Researcher: The target is a VapC45 PIN-like domain-containing protein from Hyphomicrobiales, possibly just one domain of it. Its sequence is: MILIGDEHLSPKIIRAVCEVALRKGWRLDKVTGSDLCSREDEDWIEAFAGAGGNAILSADRAMLRRPTLMKKISDLKLIGIYLPSEWAEARRQYQAAHILYWWPKIEQTIETSAPGSAWIVPKGFNSGELRLYIDKQMPAPTKAAVK

The starting design is a 94-residue minibinder: QNYSKYALEIRVYQNGKAVGKPYRIEKKDATKENLRRLSYAIVAALRFFTDPDDEIKIYIYSNDDEISNYMASLFLAMRKLVPAKVKIEKMKMQ

Predicted complex (target, then binder):
Amino acid sequence: MILIGDEHLSPKIIRAVCEVALRKGWRLDKVTGSDLCSREDEDWIEAFAGAGGNAILSADRAMLRRPTLMKKISDLKLIGIYLPSEWAEARRQYQAAHILYWWPKIEQTIETSAPGSAWIVPKGFNSGELRLYIDKQMPAPTKAAVK
Amino acid sequence: QNYSKYALEIRVYQNGKAVGKPYRIEKKDATKENLRRLSYAIVAALRFFTDPDDEIKIYIYSNDDEISNYMASLFLAMRKLVPAKVKIEKMKMQ
Repeated sequence: MILIGDEHLSPKIIRAVCEVALRKGWRLDKVTGSDLCSREDEDWIEAFAGAGGNAILSADRAMLRRPTLMKKISDLKLIGIYLPSEWAEARRQYQAAHILYWWPKIEQTIETSAPGSAWIVPKGFNSGELRLYIDKQMPAPTKAAVK
Repeated sequence: QNYSKYALEIRVYQNGKAVGKPYRIEKKDATKENLRRLSYAIVAALRFFTDPDDEIKIYIYSNDDEISNYMASLFLAMRKLVPAKVKIEKMKMQ
């Protein structure tokens, strides 16, 4: 699995995940400090998918309110992992503890979820699972006549 | 299996002065696996996000000695991984 963290995840957070939690054979890239940096979301996400990327990890809560972008991510068969809104406001020690606590569940979700699905990491440190994100603003699937 | 609830409070000090708000984590259900998982995540976070001159105080709030002793043993075993000085205190709840 090839993952990428968006600009809202600090490189130091990504390094911590890579050093202590990331499964062997998996790769976690970062937008910050890469050739994808300074591109619009639509551009770097498309480039990442084209390079064989599988999942995005984002602390950008605004992404979930951009239905055209979310449709593009889904159409590219990317799995989206979204951190809770309070995570972005927390200090880095809390951010690191929270993402490291959830990281085995994040990997399990990526392994077992449908490509193109979106998932929200729970806030806090509970015993639950990631939550499937359902965008209620997306149109219902077109009724296809099968005869 | 459900166990007694517990709380953790983590305070960071620089030059004897508290830095930011204390981090408080409250749990209702504890298993040895979840205690290890949380303790490891905290230590790893402190390893990457504290300076050698920092002081860290970890307060374990529990009325269940099995929980507090187990968590204290985990933090003591792992505190060498943290560049800052780490002190662990066991506290009663209430």

Where does it sit?

Modeller: It lays a helix across a largely nonpolar helical surface that includes the target's Ile13, Val20, Ala96, Leu100 and Tyr101, while a binder strand reaches the target loop carrying Phe125. All structures and shifts in binding here are computed, with no measurement to confirm them. Each mutant is built from and compared with the reference, the best design so far.

Researcher: What happens with the binder substitutions Leu38 to Phe and Arg47 to Lys?

Modeller: Both lie in the helix, where Leu38 rests against the target's Tyr101 and Phe125, and Arg47 grazes its Glu19 and Val20. The pair is predicted to be harmful. Phe38 keeps both partners, Lys47 makes no lasting contact, and binder Tyr23 loses target Gln93. The larger ring may shift the binder, but neither substitution is tested alone.

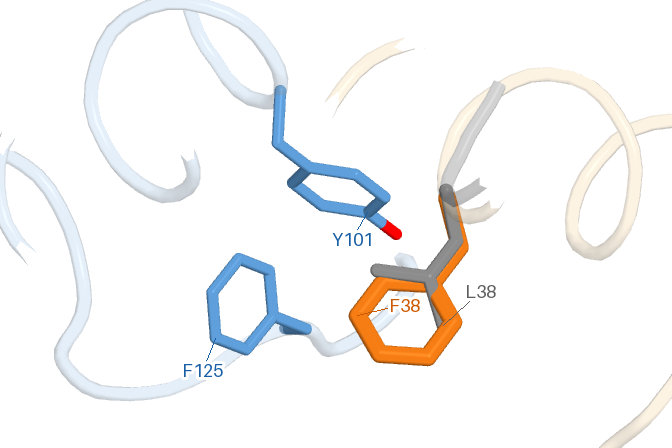
Leu38 to Phe beside target Tyr101 and Phe125, with the old side chain gray, the new one orange and target residues blue. Dashes in these pictures mark polar contacts in a single prediction; a bond that most other predictions lack is treated as absent in the text.

Researcher: What about Lys57 to Glu?

Modeller: Lys57, on the binder's third strand, has no regular partner on the target. This substitution is predicted to be helpful, and the mutant becomes the reference. Glu57 has no partner either, so the contacts do not explain the gain.

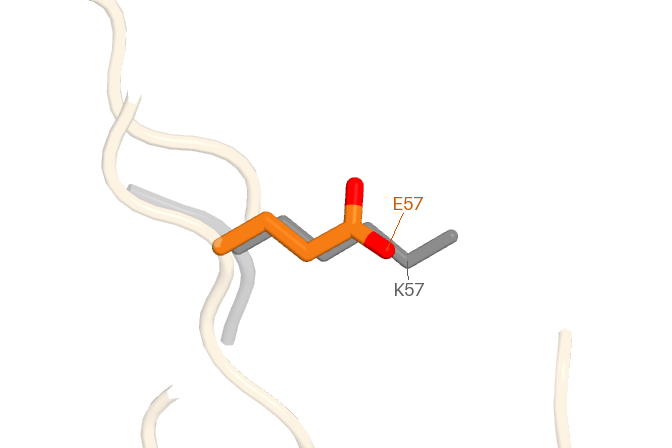
Lys57 to Glu, with no target residue near enough to draw.

Researcher: And Phe49 to Leu?

Modeller: This helix residue nestles among the target's Lys12, Ile13, Arg92, Gln93 and Ala96, its backbone hydrogen bonding to Gln93. Leucine is predicted to be very harmful, and the binder can no longer be placed reliably. Though also hydrophobic, leucine probably cannot fill the space as the broad, flat ring does.

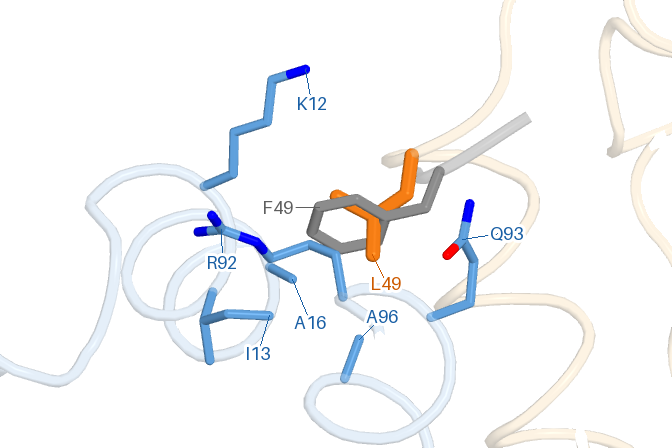
Phe49 to Leu among target Lys12, Ile13, Arg92, Gln93 and Ala96.

Researcher: How do Arg37 to Thr and Tyr40 to Thr fare together?

Modeller: From the helix, Arg37 lies against target Tyr101 and hydrogen bonds to its backbone, while Tyr40 only brushes target Val20. Together they are predicted to be helpful, and both are carried forward. Thr37 still touches Tyr101, Thr40 has no persistent contact, and binder Ala44 now meets Val20. Shorter side chains may let the helix settle closer, though the credit cannot be divided.

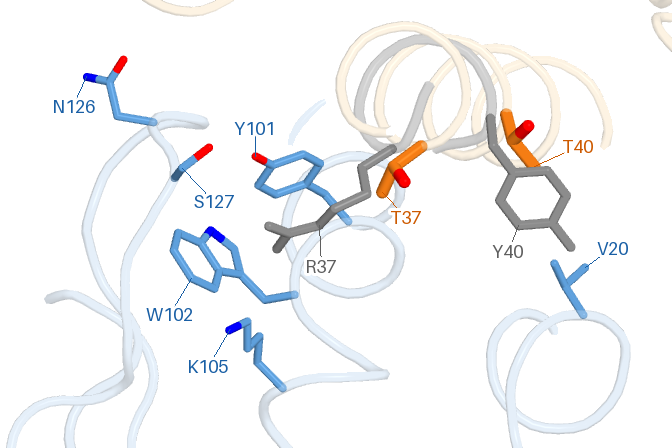
Arg37 to Thr and Tyr40 to Thr, with target residues including Val20 and Tyr101.

Researcher: What does Ala41 to Gly do?

Modeller: Ala41 points from the helix toward the target's Leu100 and Tyr101. Removing its methyl group is predicted to be very harmful, leaving no trustworthy bound arrangement. Glycine probably opens a gap in the nonpolar contact, and its flexibility may also loosen the helix.

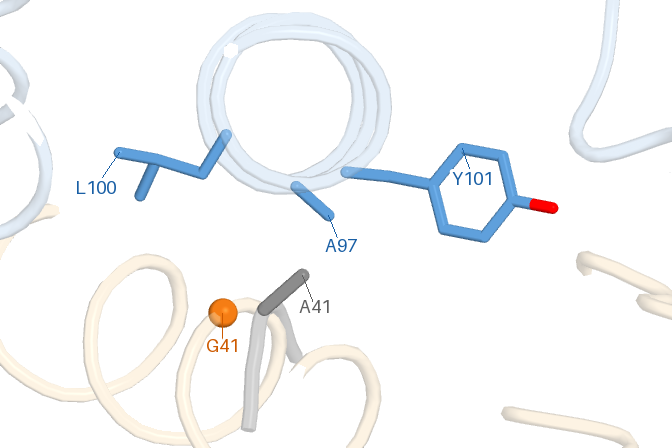
Ala41 to Gly facing target Ala97, Leu100 and Tyr101.

Researcher: And Tyr23 to Phe with Ala41 to Leu?

Modeller: Tyr23, on the second strand, touches target Arg91 and Tyr94 and hydrogen bonds to Arg91, while Ala41 meets target Leu100 and Tyr101. This mutant is predicted to be strongly harmful, and its position on the target becomes uncertain. The missing hydroxyl, crowding by leucine, or both could be responsible.

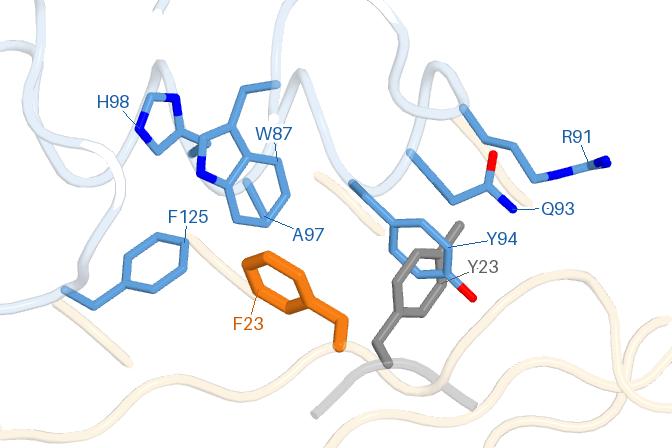
Tyr23 to Phe, with target residues including Arg91, Gln93 and Tyr94.

Researcher: What comes of Asn34 to Leu?

Modeller: Asn34, in the helix, hydrogen bonds to target Ser127. The substitution is predicted to be very harmful. Leu34 still touches Ser127 but cannot make that bond, and binder Lys27 loses its hydrogen bond to target Tyr101. This edge of the interface seems to need a polar group.

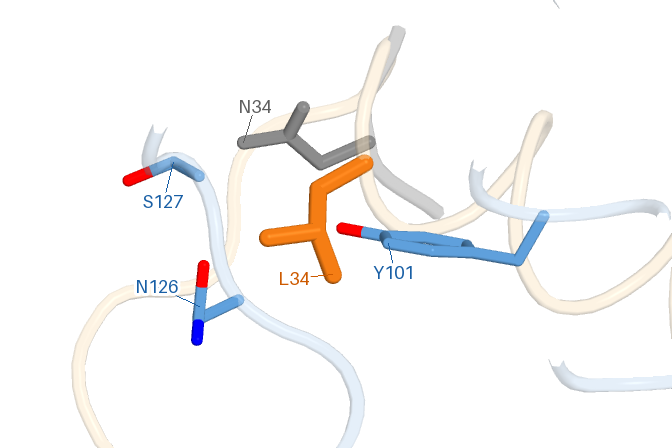
Asn34 to Leu near target Tyr101, Asn126 and Ser127.

Researcher: How about Asp29 to Gly?

Modeller: Asp29 sits in a binder loop and also hydrogen bonds to target Ser127. Glycine here is predicted to be harmful. It keeps no stable contact, suggesting that the carboxylate helps tether the two loops together.

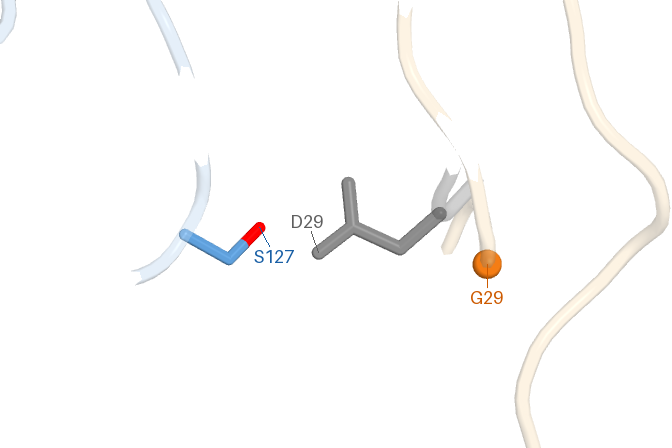
Asp29 to Gly beside target Ser127.

Researcher: What if Ala41 to Ile is paired with Phe49 to Met?

Modeller: Ala41 faces target Leu100 and Tyr101, and Phe49 fills the pocket around target Ile13 and Ala96. The combination is predicted to be harmful. Ile41 adds target Ala97, Met49 keeps the pocket contacts and adds a backbone hydrogen bond to target Arg92, and binder Leu46 reaches target Gln93. However, binder Lys21 and Tyr23 lose contacts with target Arg91, and binder Asn34 loses its bond to target Ser127. The new side chains may fit locally at the expense of the interface's edges.

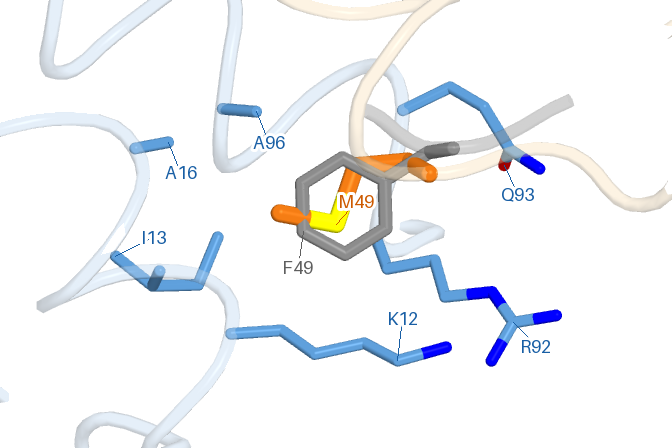
Phe49 to Met among target Lys12, Ile13, Arg92, Gln93 and Ala96.

Researcher: And Asp29 to Asn with Phe49 to Trp?

Modeller: Asp29 bonds to target Ser127, and Phe49 occupies that same pocket. These substitutions are predicted to be severely harmful, with no dependable placement of the binder. Tryptophan may be too bulky, although the lost charge in the binder loop could contribute.

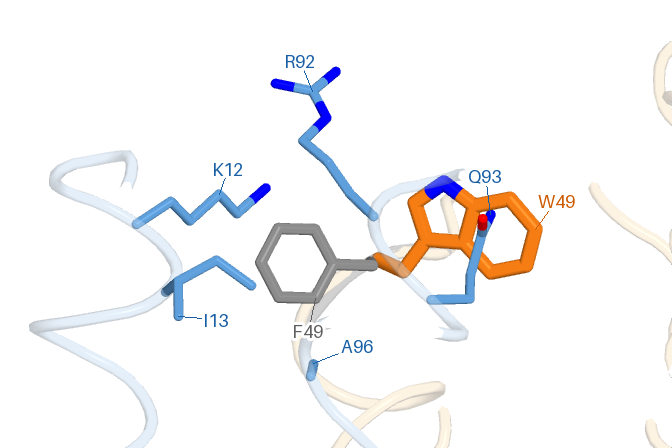
Phe49 to Trp, laid onto the earlier design's pose, among target Lys12, Ile13, Arg92, Gln93 and Ala96.

Researcher: What about Lys27 to Ser?

Modeller: Lys27, on the second strand, leans on target Phe125 and hydrogen bonds to its backbone and to target Tyr101. Serine is predicted to be helpful, making this the new reference. Ser27 keeps both Phe125 contacts and bonds to target Asn126 in place of Tyr101. Binder Lys28 also engages Asn126, and binder Ile25 reaches target Tyr94, although binder Asn34 gives up its bond to target Ser127. A short polar side chain probably lets the neighbouring loops draw together.

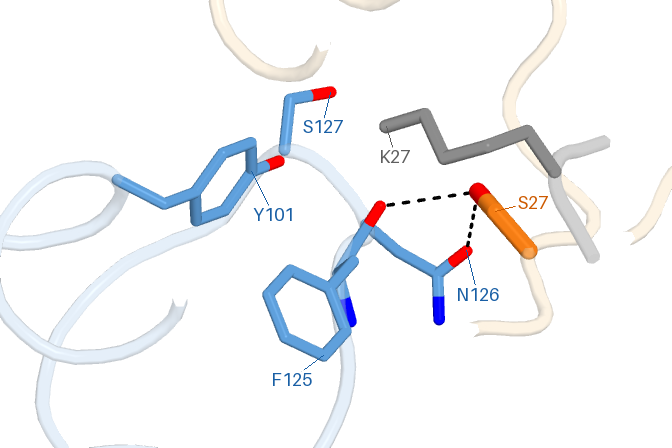
Lys27 to Ser near target Tyr101, Phe125, Asn126 and Ser127.

Researcher: How does Asp29 to Glu with Phe49 to Trp compare?

Modeller: Asp29 now hydrogen bonds to both target Asn126 and Ser127, while Phe49 remains in its pocket. The mutant is predicted to be very harmful. Glu29 holds Ser127 but loses the backbone bond to Asn126, and Trp49 gains target Ala16 but loses Gln93. Binder Val19, Ile25 and Lys28 also shed contacts. Both tryptophan mutants are consistent with an oversized ring, but each also alters Asp29, so the cause stays open.

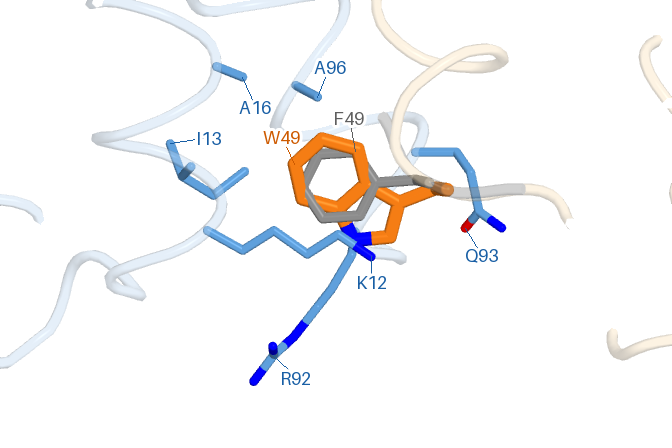
Phe49 to Trp among target Lys12, Ile13, Ala16, Arg92, Gln93 and Ala96.

Researcher: What happens with Val19 to Trp and Ile25 to Val?

Modeller: Val19, in a loop, bonds through its backbone to target Arg91, and Ile25, on the second strand, spans target Tyr94 and Phe125. Changing both is predicted to be harmful. Trp19 preserves the backbone bond, but Val25 touches only Phe125, and binder Asp29 loses target Asn126. Valine may be too short to bridge the two rings, though an effect of tryptophan cannot be excluded.

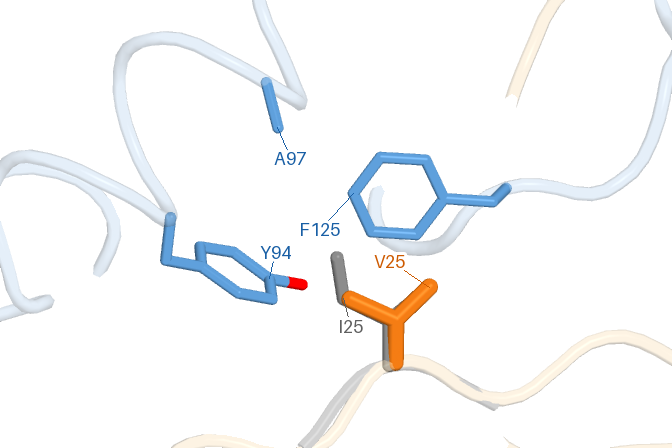
Ile25 to Val near target Tyr94, Ala97 and Phe125.

Researcher: And Lys28 to Asn?

Modeller: This loop residue rests against target Asn126 and hydrogen bonds to it through its own backbone. The substitution is predicted to be harmless but no improvement, so the reference stays. Asn28 loses the packing and retains the bond, suggesting that the backbone matters more here than the side chain.

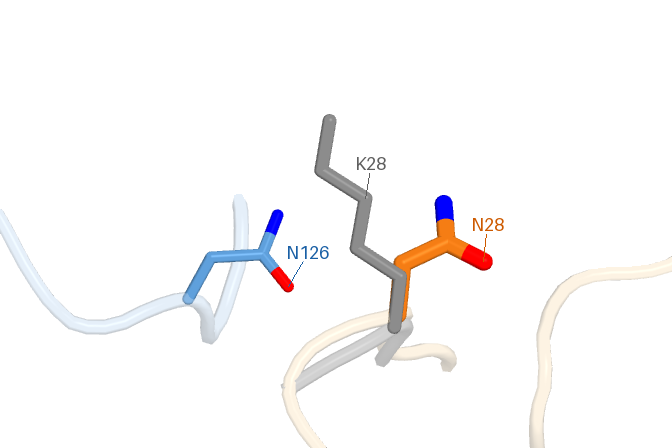
Lys28 to Asn beside target Asn126.

Researcher: What about Ala18 to Pro with Arg47 to Lys?

Modeller: Ala18, in a loop, has no lasting target contact, and Arg47 only skims target Glu19 and Val20. The pair is predicted to be harmless, about level with the reference, and is not kept. Neither new residue engages the target. This points toward Leu38 to Phe as the trouble in the first mutant, though the backgrounds differ.

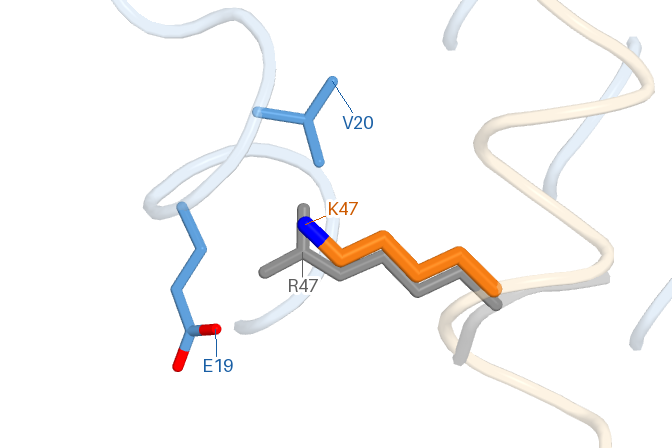
Arg47 to Lys near target Glu19 and Val20.

Researcher: Which design comes out best overall?

Modeller: The one combining Lys27 to Ser, Arg37 to Thr, Tyr40 to Thr and Lys57 to Glu. It is predicted to bind far better than the start, with a confidently modelled interface. Its sequence is: QNYSKYALEIRVYQNGKAVGKPYRIESKDATKENLRTLSTAIVAALRFFTDPDDEIEIYIYSNDDEISNYMASLFLAMRKLVPAKVKIEKMKMQ

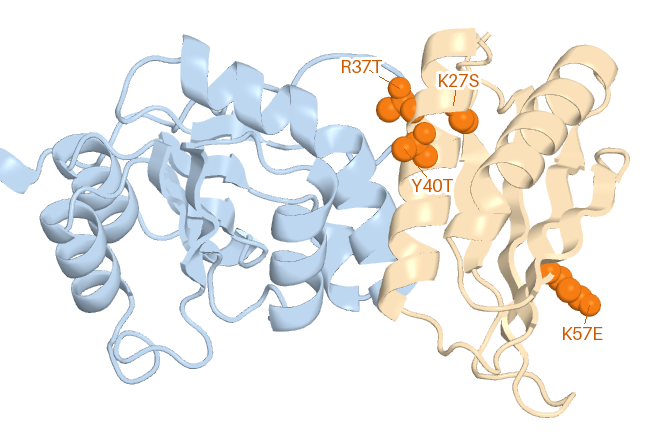
The final complex, with the target pale blue, the binder pale orange and side chains that differ from the start as orange spheres.

Researcher: So what does this target want from a binder?

Modeller: The predictions favor a helix with a closely fitted nonpolar face. Binder Phe49 fills the pocket around target Ile13 and Ala96, and binder Phe48 covers target Ala16, Glu19 and Val20. The binder's small Ala41, Ala44 and Ala45 lie against the target helices, while its Leu38 and Ile25 bridge the target's aromatic rings and its Tyr23 meets target Gln93 and Tyr94. Threonines at binder positions 37 and 40 are favored as a pair.

Toward the target loop from Phe125 to Ser127, they favor short hydrogen-bonding side chains, namely the binder's Ser27, Asp29 and Asn34. On the binder, they argue against glycine at 29 or 41 and leucine at 34 or 49. Less certainly, because these come only in pairs, they also discourage extra bulk at 38 or 41, phenylalanine at 23, valine at 25, and methionine or tryptophan at 49.